The target is a DUF2507 domain-containing protein from Sporosarcina: MAHDSTTEPTRFGYELLRDHVIPGILGKHEEDILYWAGKDIARKFPLYSIDEIPEFFKEAGWGKLVISSTGKEETDYLLTERIISPATRESVRLESGFLAQQYQIANGCLTECYGSRNEETGEMILQVRWDETYEIDN

The starting binder is a nanobody, numbered sequentially along its chain: QVQLAESGGGLVQPGGSLRLSCSASGGISFITVMGWYRQAPGKQRELVASITFGEDSDTNYADSVKGRFTISRDNVEKRVYLEMNNLKPEDTAVYYCNAVRFSKDYWGQGTQVTVSS

The predicted pose of the binder on its target:
């Protein structure tokens, strides 16, 4: 199916959906539902190489994703350039669920992802953690 | 940039069979759909068959090819195949591989299929 790419969504349009419509619909269940929705999205957008994940974040309008550290059962990302209003303090559960599921699929191990904000810099950190002893048949 | 390589076209008699193949290369993560379109001289390009590349494999076929053509995929290698059976002269066209990544369409160069007695 051909796509018309001559018109791009606006920042306001993104904020309207992400910061107002979705939270209004999901209410108090927003965090848990978005985490699961992120995992569902990952299953619909198959990963071939982990180093292509930052391109997905850019294309999805989720921000600029850069590896900040790696370990045997962990990878931390720095997430910047997010489209958010300070008044809304938009959740990163959608992004976290996506990362968790992509890593779980790639590694075959139970994987979770946690978001936290560095209080000194204001930067968002996404911490991917997996357990090599807990294998998952995906 | 996604690049698509097609093969398998050719000349065949009515009632014959052909198998088209297409492989994707480049940045191929997050391709969600691949498929085949065809264009006969003087006509618009039309969908022949498509298949999704997510956890579930969903197929879609044009009415004119249902029961005769079968699309399949190799999810690991990001390849798609079109098995064309019981070919008819009206199937004569250039067949193009298509892939969708980030809501953008990518196209191969096309391969000619000619069904002639």
């Amino acid at each position: 199916m051909a796509h018309d790419s001559t018109t791009e969504p606006t920042r306001f349009g993104y904020e309207l959906l992400r910061d107002h419509v979705i939270p209004g619909i999901l209410g108090k269940h927003e965090e848990d539902i978005l985490y699961w929705a992120g995992k569902d999205i990952a299953r619909k957008f198959p990963l071939y190489s982990i180093d292509e994940i930052p391109e997905f974040f850019k294309e999805a309008g989720w921000g600029k994703l850069v590896i900040s550290s790696t370990g045997k059962e962990e990878t931390d990302y720095l997430l910047t350039e997010r489209i958010i209003s300070p008044a809304t303090r938009e959740s990163v559960r959608l992004e976290s669920g996506f990362l968790a599921q992509q890593y779980q699929i790639a590694n075959g191990c139970l994987t979770e992802c946690y978001g936290s904000r560095n209080e000194e810099t204001g930067e968002m950190i996404l911490q991917v953690r997996w357990d090599e002893t807990y294998e998952i048949d995906n | 940039q996604v690049q698509l390589a097609e093969s398998g076209g050719g000349l065949v008699q009515p009632g014959g069979s052909l198998r088209l193949s297409c492989s994707a290369s480049g940045g191929i993560s997050f391709i969600t759909v691949m498929g085949w379109y065809r264009q006969a001289p003087g006509k618009q390009r039309e969908l022949v068959a498509s298949i999704t590349f997510g956890e579930d494999s969903d197929t879609n076929y044009a009415d004119s090819v249902k029961g005769r053509f079968t699309i399949s995929r190799d999810n690991v290698e990001k390849r798609v195949y079109l098995e064309m059976n019981n070919l008819k002269p009206e199937d004569t066209a250039v067949y193009y591989c298509n892939a969708v990544r980030f809501s953008k369409d990518y196209w191969g160069q096309g391969t000619q299929v000619t069904v002639s007695s």

All structures and binding changes here come from a computational model that evaluates predicted interfaces, not from measurements.

## Variant 1: positions 29 and 101

Mutating the binder from S to T at position 29 and R to L at position 101 is predicted to diminish binding sharply. In the baseline, for now the starting design, S29 in CDR1 hydrogen bonds to the target's E52 and the backbone of its Y48 and S49. R101 in CDR3 forms salt bridges with target E52 and E55.

The variant cannot be placed reliably. Threonine's extra methyl may crowd a snug site, and leucine has no charge to offer the glutamates.

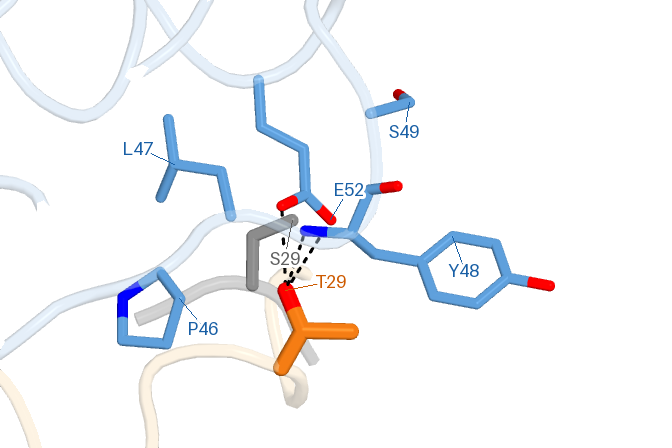
S to T at position 29 near target L47, Y48, S49 and E52, with the old side chain gray, the new one orange and target residues blue. These views use one predicted model apiece and draw its polar contacts as dashes; the description keeps to bonds found in a majority of the models.

## Variant 2: positions 30 and 101

With F to G at position 30 and R to K at position 101, the nanobody is a far poorer predicted binder. F30 in CDR1 nestles among the target's F45, P46, L47, E52, I53, F56 and F98, a mostly hydrophobic pocket. No convincing complex emerges without it. Lysine preserves the charge at 101, so the emptied pocket is the likelier cause.

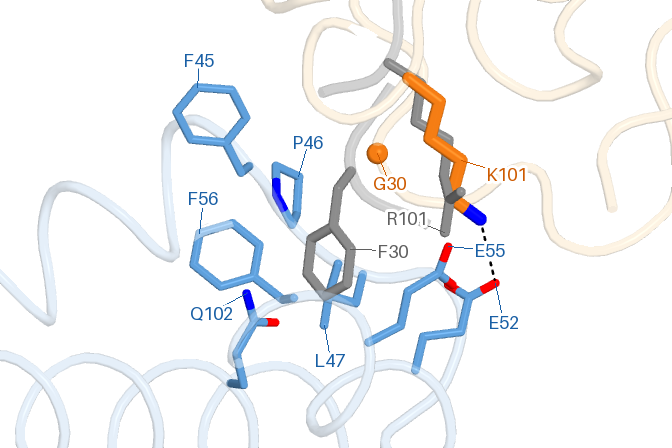
F to G at position 30 and R to K at position 101, with target F45, L47, E52, E55 and F56.

## Variant 3: positions 53 and 105

Changing F to N at position 53 and D to G at position 105 leaves predicted affinity about the same. In CDR2, F53 only grazes target P46, while N53 rests against it. Position 105 in CDR3 makes no lasting contact either way. A few contacts elsewhere slip, including a backbone hydrogen bond to target R43. Both positions appear peripheral, and the baseline stays.

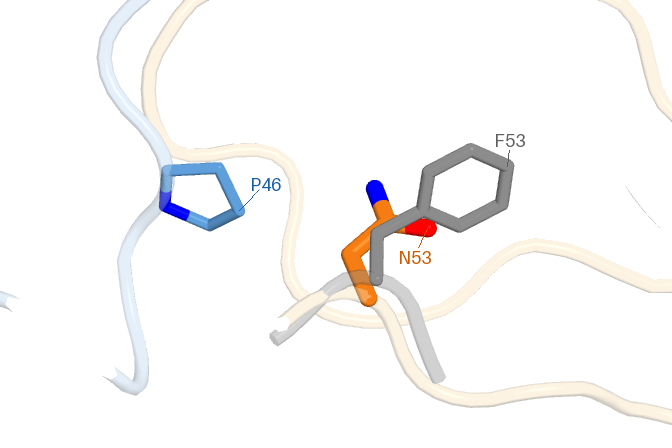
F to N at position 53 beside target P46.

## Variant 4: positions 54 and 103

Predicted affinity decreases steeply with G to Q at position 54 and S to T at position 103. G54 in CDR2 skims the target's R43, K44 and P46, whereas S103 in CDR3 has no stable partner. The variant's placement is uncertain. Glycine allows close approaches and unusual backbone angles, and this loop may need one or both.

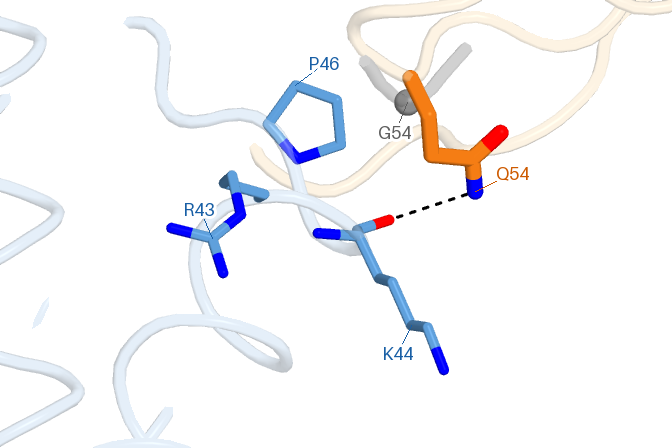
G to Q at position 54 near target R43, K44 and P46.

## Variant 5: positions 27 and 101

Pairing G to K at position 27 with R to K at position 101 is predicted to boost binding. G27 in CDR1 brushes target E52, and K27 lightly touches both E52 and E55. K101 keeps the salt bridge to target E55 but loses the one to E52.

These contacts alone do not explain the gain, though extra positive charge plausibly suits this acidic helix. Both mutations enter the baseline.

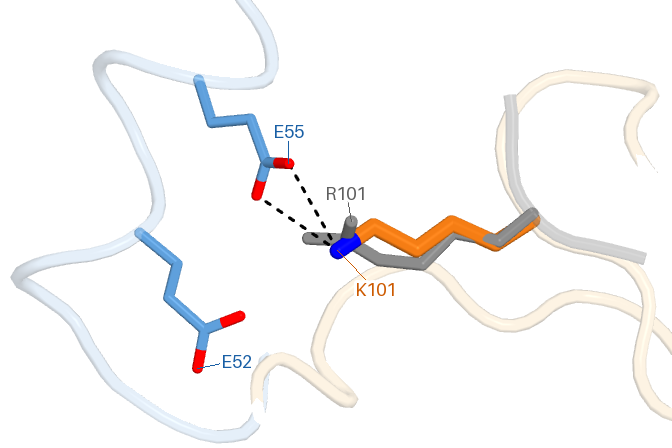
R to K at position 101 with target E52 and E55.

## Variant 6: positions 29 and 102

The variant carrying S to N at position 29 and F to W at position 102 badly underperforms in silico. F102 in CDR3 lies against the target's E55, F56 and E59, while S29 hydrogen bonds to the neighboring target loop. Both replacements preserve the general chemistry but add bulk, which may be why no dependable binding mode is found.

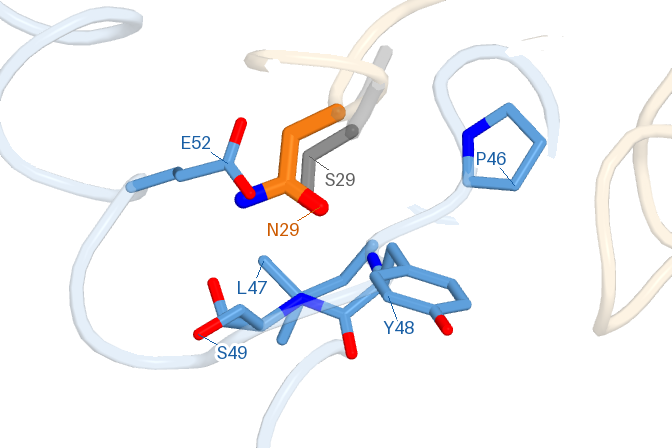
S to N at position 29, overlaid on the earlier design's pose, near target Y48, S49 and E52.

## Variant 7: positions 29 and 102

S to F at position 29, together with F to G at position 102, is expected to reduce affinity greatly. The first swaps a small hydrogen-bonding hydroxyl for a bulky ring, and the second removes the ring covering target F56. Either could account for the lack of a trustworthy pose.

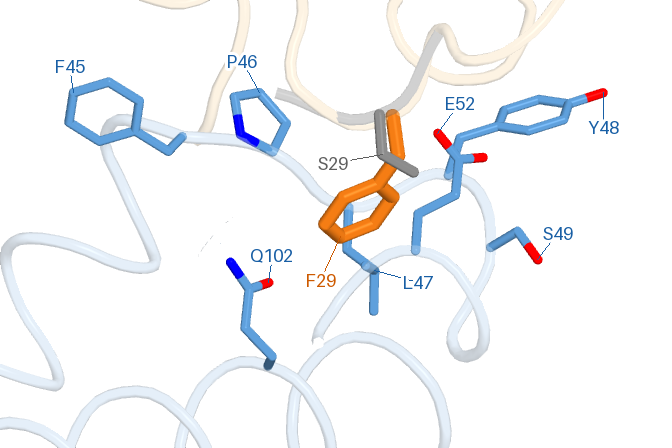
S to F at position 29, overlaid on the earlier design's pose, among target L47, Y48, S49 and E52.

## Variant 8: positions 32 and 53

Combining T to N at position 32 with F to M at position 53 gives a better predicted binder. Locally, little changes: N32 in CDR1 leans on target F45 as threonine did, and M53 remains at the fringe of target P46.

Farther away, the backbone of binder framework residue N75 gains a hydrogen bond to target Y48, and K101 now bridges to target E52 too. Binder S29 and F30 lose some packing on Y48 and P46, respectively. A subtle resettling may underlie the gain, but neither mutation can be credited alone. Both are carried forward.

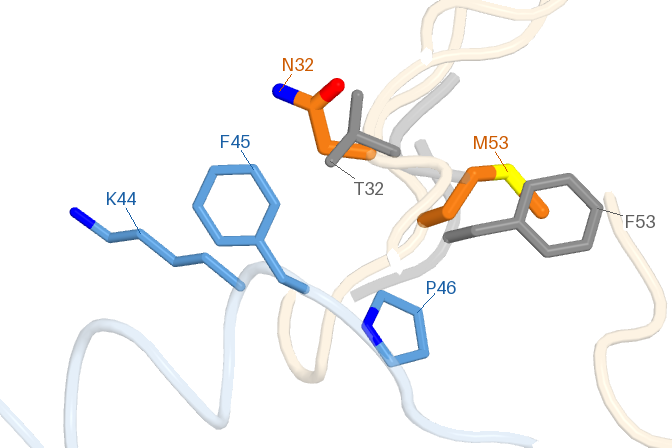
T to N at position 32 and F to M at position 53, with target K44, F45 and P46.

## Variant 9: positions 28 and 30

I to V at position 28 plus F to G at position 30 makes predicted affinity decrease markedly. V28 in CDR1 still meets target Y48, but G30 hardly reaches F45, P46 and L47 and loses the rest of the pocket. The nanobody shifts, and its S29 gives up hydrogen bonds to target S49 and E52. This suggests that the F30 ring also holds its neighbors in register.

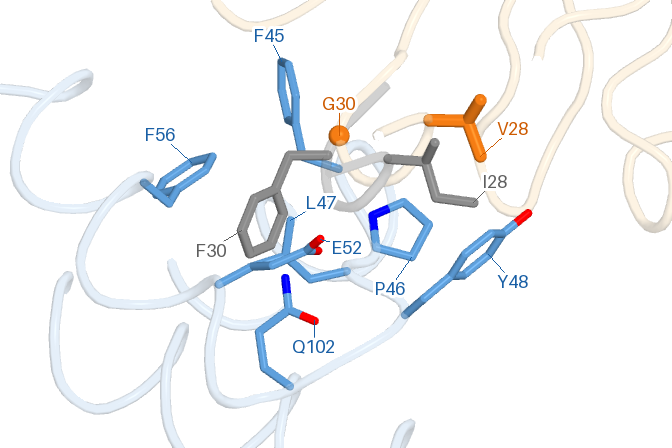
F to G at position 30 and I to V at position 28, with target F45, P46, L47, Y48 and F56.

## Variant 10: positions 29 and 102

A much poorer predicted binder results from S to H at position 29 and F to D at position 102. The model cannot settle on a complex. Histidine may be too large for serine's niche, and aspartate would put a negative charge beside the target's E55 and E59, where repulsion is likely.

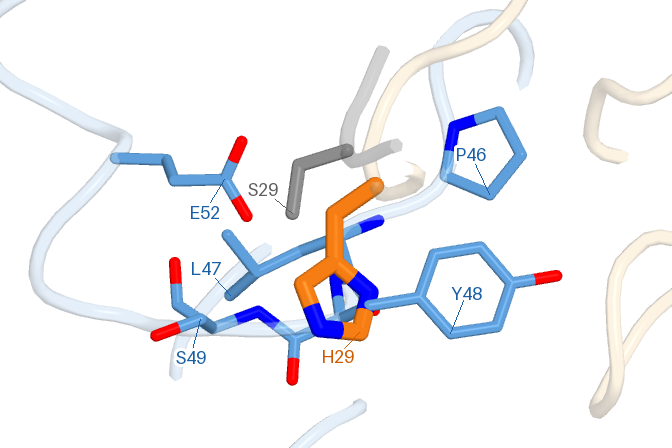
S to H at position 29, overlaid on the earlier design's pose, near target Y48, S49 and E52.

## Variant 11: positions 31 and 54

Introducing I to T at position 31 and G to P at position 54 is predicted to diminish binding substantially. Position 31 in CDR1 stays in glancing contact with target P46. P54 gains packing against target K44, but the binder's adjacent E55 loses its salt bridge, backbone hydrogen bond and packing with target R43. Rigid proline probably reshapes a loop that relies on glycine.

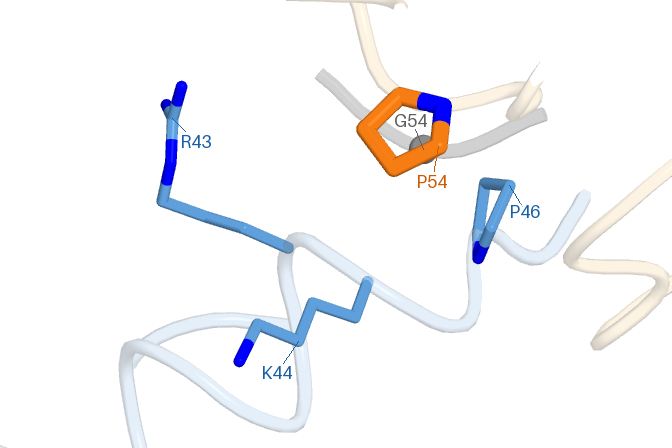
G to P at position 54 with target R43, K44 and P46.

## Variant 12: positions 30 and 31

With F to M at position 30 and I to L at position 31, the design underperforms in silico by a wide margin. Its docking is unresolved. Since I31 is marginal to the interface, suspicion falls on position 30: flexible methionine may not replace a flat ring among the target's F45, F56 and F98.

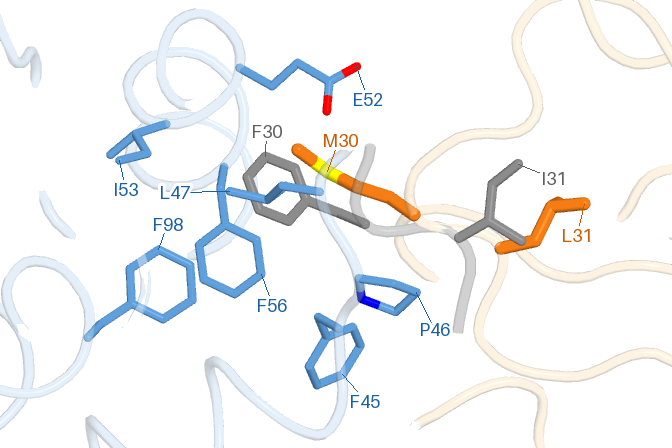
F to M at position 30 and I to L at position 31, with target F45, P46, F56 and F98.

## Variant 13: positions 30 and 55

The mutations F to I at position 30 and E to W at position 55 are expected to reduce affinity severely. Branched isoleucine is a different shape from the ring that fills the pocket, and tryptophan cannot reproduce binder E55's salt bridge with target R43. With two sites disturbed and no credible pose, the effects cannot be separated.

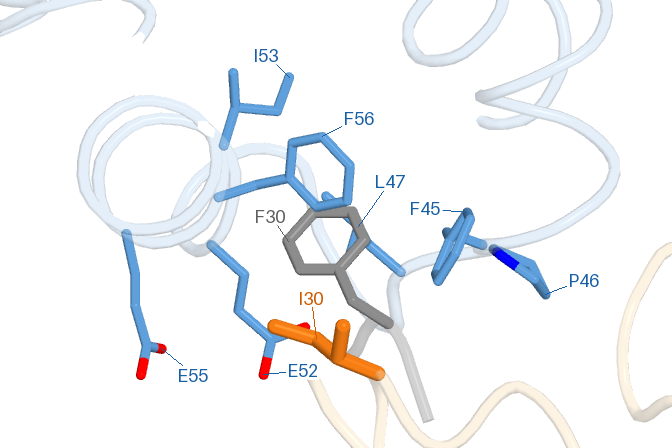
F to I at position 30 among target F45, L47, I53 and F56.

## Variant 14: positions 55 and 102

Predicted affinity decreases dramatically after E to Q at position 55 and F to V at position 102. Glutamine retains glutamate's shape without the charge that attracts target R43, and valine offers less surface to target F56. Both may contribute, though the complex is too uncertain to tell.

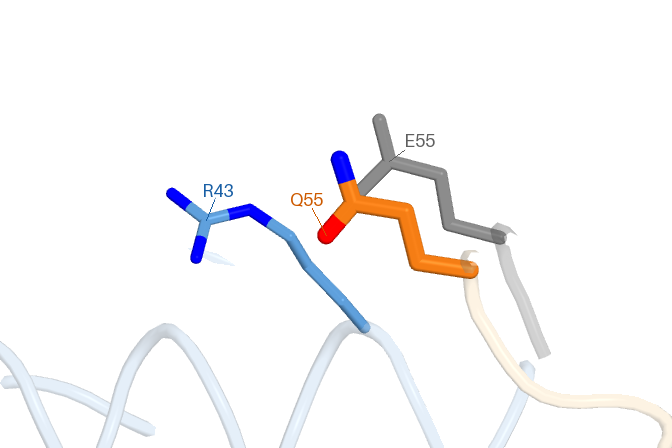
E to Q at position 55, overlaid on the earlier design's pose, beside target R43.

## Variant 15: positions 101 and 102

K to R at position 101, alongside F to V at position 102, yields a far poorer predicted binder. R101 bridges only to target E55, dropping E52. V102 still reaches target E59 but loses E55 and F56, and the binder's F30 slips from target I53 and F98. Arginine was compatible with the starting interface, so valine looks more responsible, perhaps because the two binder rings support each other's fit.

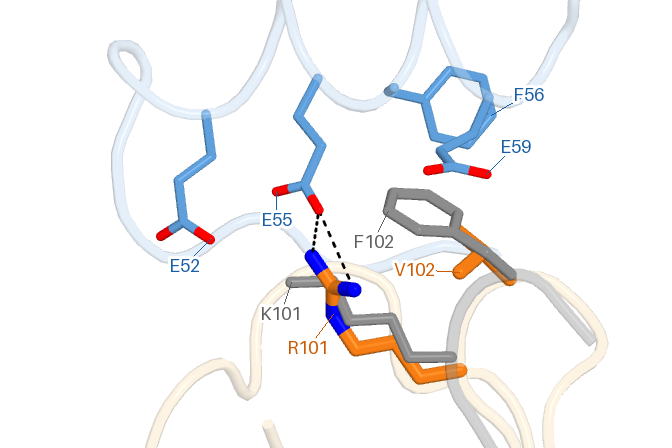
F to V at position 102 and K to R at position 101, with target E52, E55, F56 and E59.

## Variant 16: positions 54 and 102

Substituting G to W at position 54 and F to I at position 102 is predicted to diminish binding heavily. No clear pose remains. Tryptophan brings the largest side chain to a spot that seems to favor none, and isoleucine probably covers the target helix less well than phenylalanine.

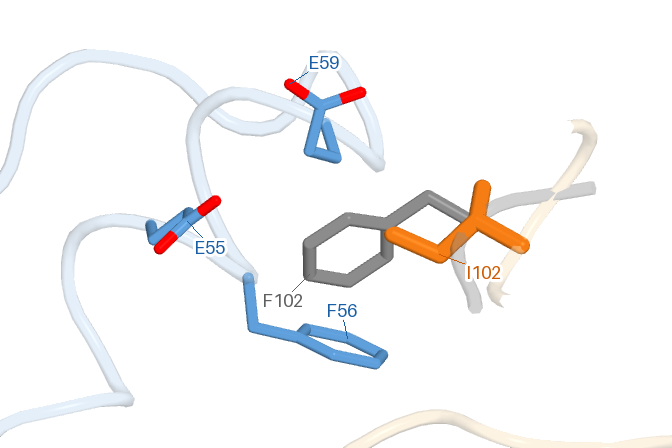
F to I at position 102 against target E55, F56 and E59.

## Variant 17: positions 30 and 102

The nanobody strongly underperforms in silico with F to K at position 30 and F to K at position 102. Both rings that meet target F56 are gone, and the model finds no reliable arrangement. Despite the glutamates nearby, these sites apparently want aromatic packing more than charge, and burying lysine is generally costly.

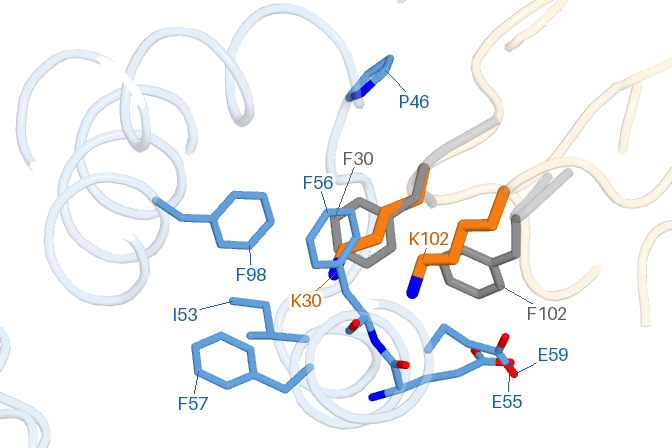
F to K at positions 30 and 102, overlaid on the earlier design's pose, with target I53, F56, E59 and F98.

## Variant 18: positions 27 and 54

K to F at position 27 with G to R at position 54 is expected to reduce affinity considerably. Baseline K27 rests on target E52; F27 touches both D51 and E52 but brings them no complementary charge. R54 finds no lasting partner, possibly repelled by target R43 and K44. The binder shifts, gaining a backbone hydrogen bond from its V76 to target Y48, while its S29 and F30 lose theirs to the backbones of target S49 and P46.

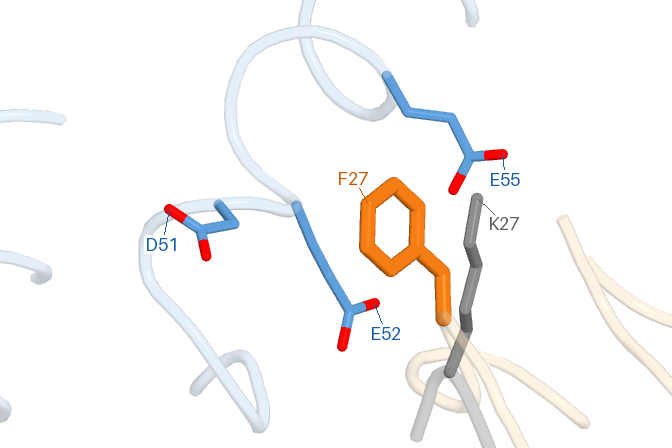
K to F at position 27 near target D51, E52 and E55.

## The resulting design

The best design is variant 8: QVQLAESGGGLVQPGGSLRLSCSASGKISFINVMGWYRQAPGKQRELVASITMGEDSDTNYADSVKGRFTISRDNVEKRVYLEMNNLKPEDTAVYYCNAVKFSKDYWGQGTQVTVSS

It carries G to K at position 27, T to N at position 32, F to M at position 53 and R to K at position 101. It is a far better predicted binder than the start, with a confidently modelled interface.

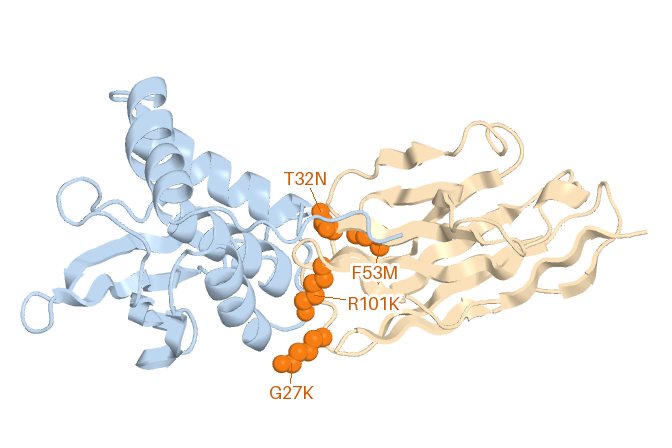
The final complex, with the target pale blue, the binder pale orange and side chains that differ from the start as orange spheres.

## What this target wants

Because mutations came in pairs, individual preferences are inferences. The predictions favor phenylalanine at binder position 30, filling the pocket around target F45, L47, I53, F56 and F98, and at 102, lying across target E55, F56 and E59. They favor small, polar serine at 29 to hydrogen bond with target Y48, S49 and E52.

Around this core, the predictions favor matched charges: binder lysines at 27 and 101 by the target's acidic helix, and glutamate at 55 facing target R43, with glycine before it at 54. Positions 32, 53 and 105 look more forgiving.

They disfavor enlarging residues 29 or 54, removing the charge at 55, and replacing either phenylalanine, even with another hydrophobic side chain.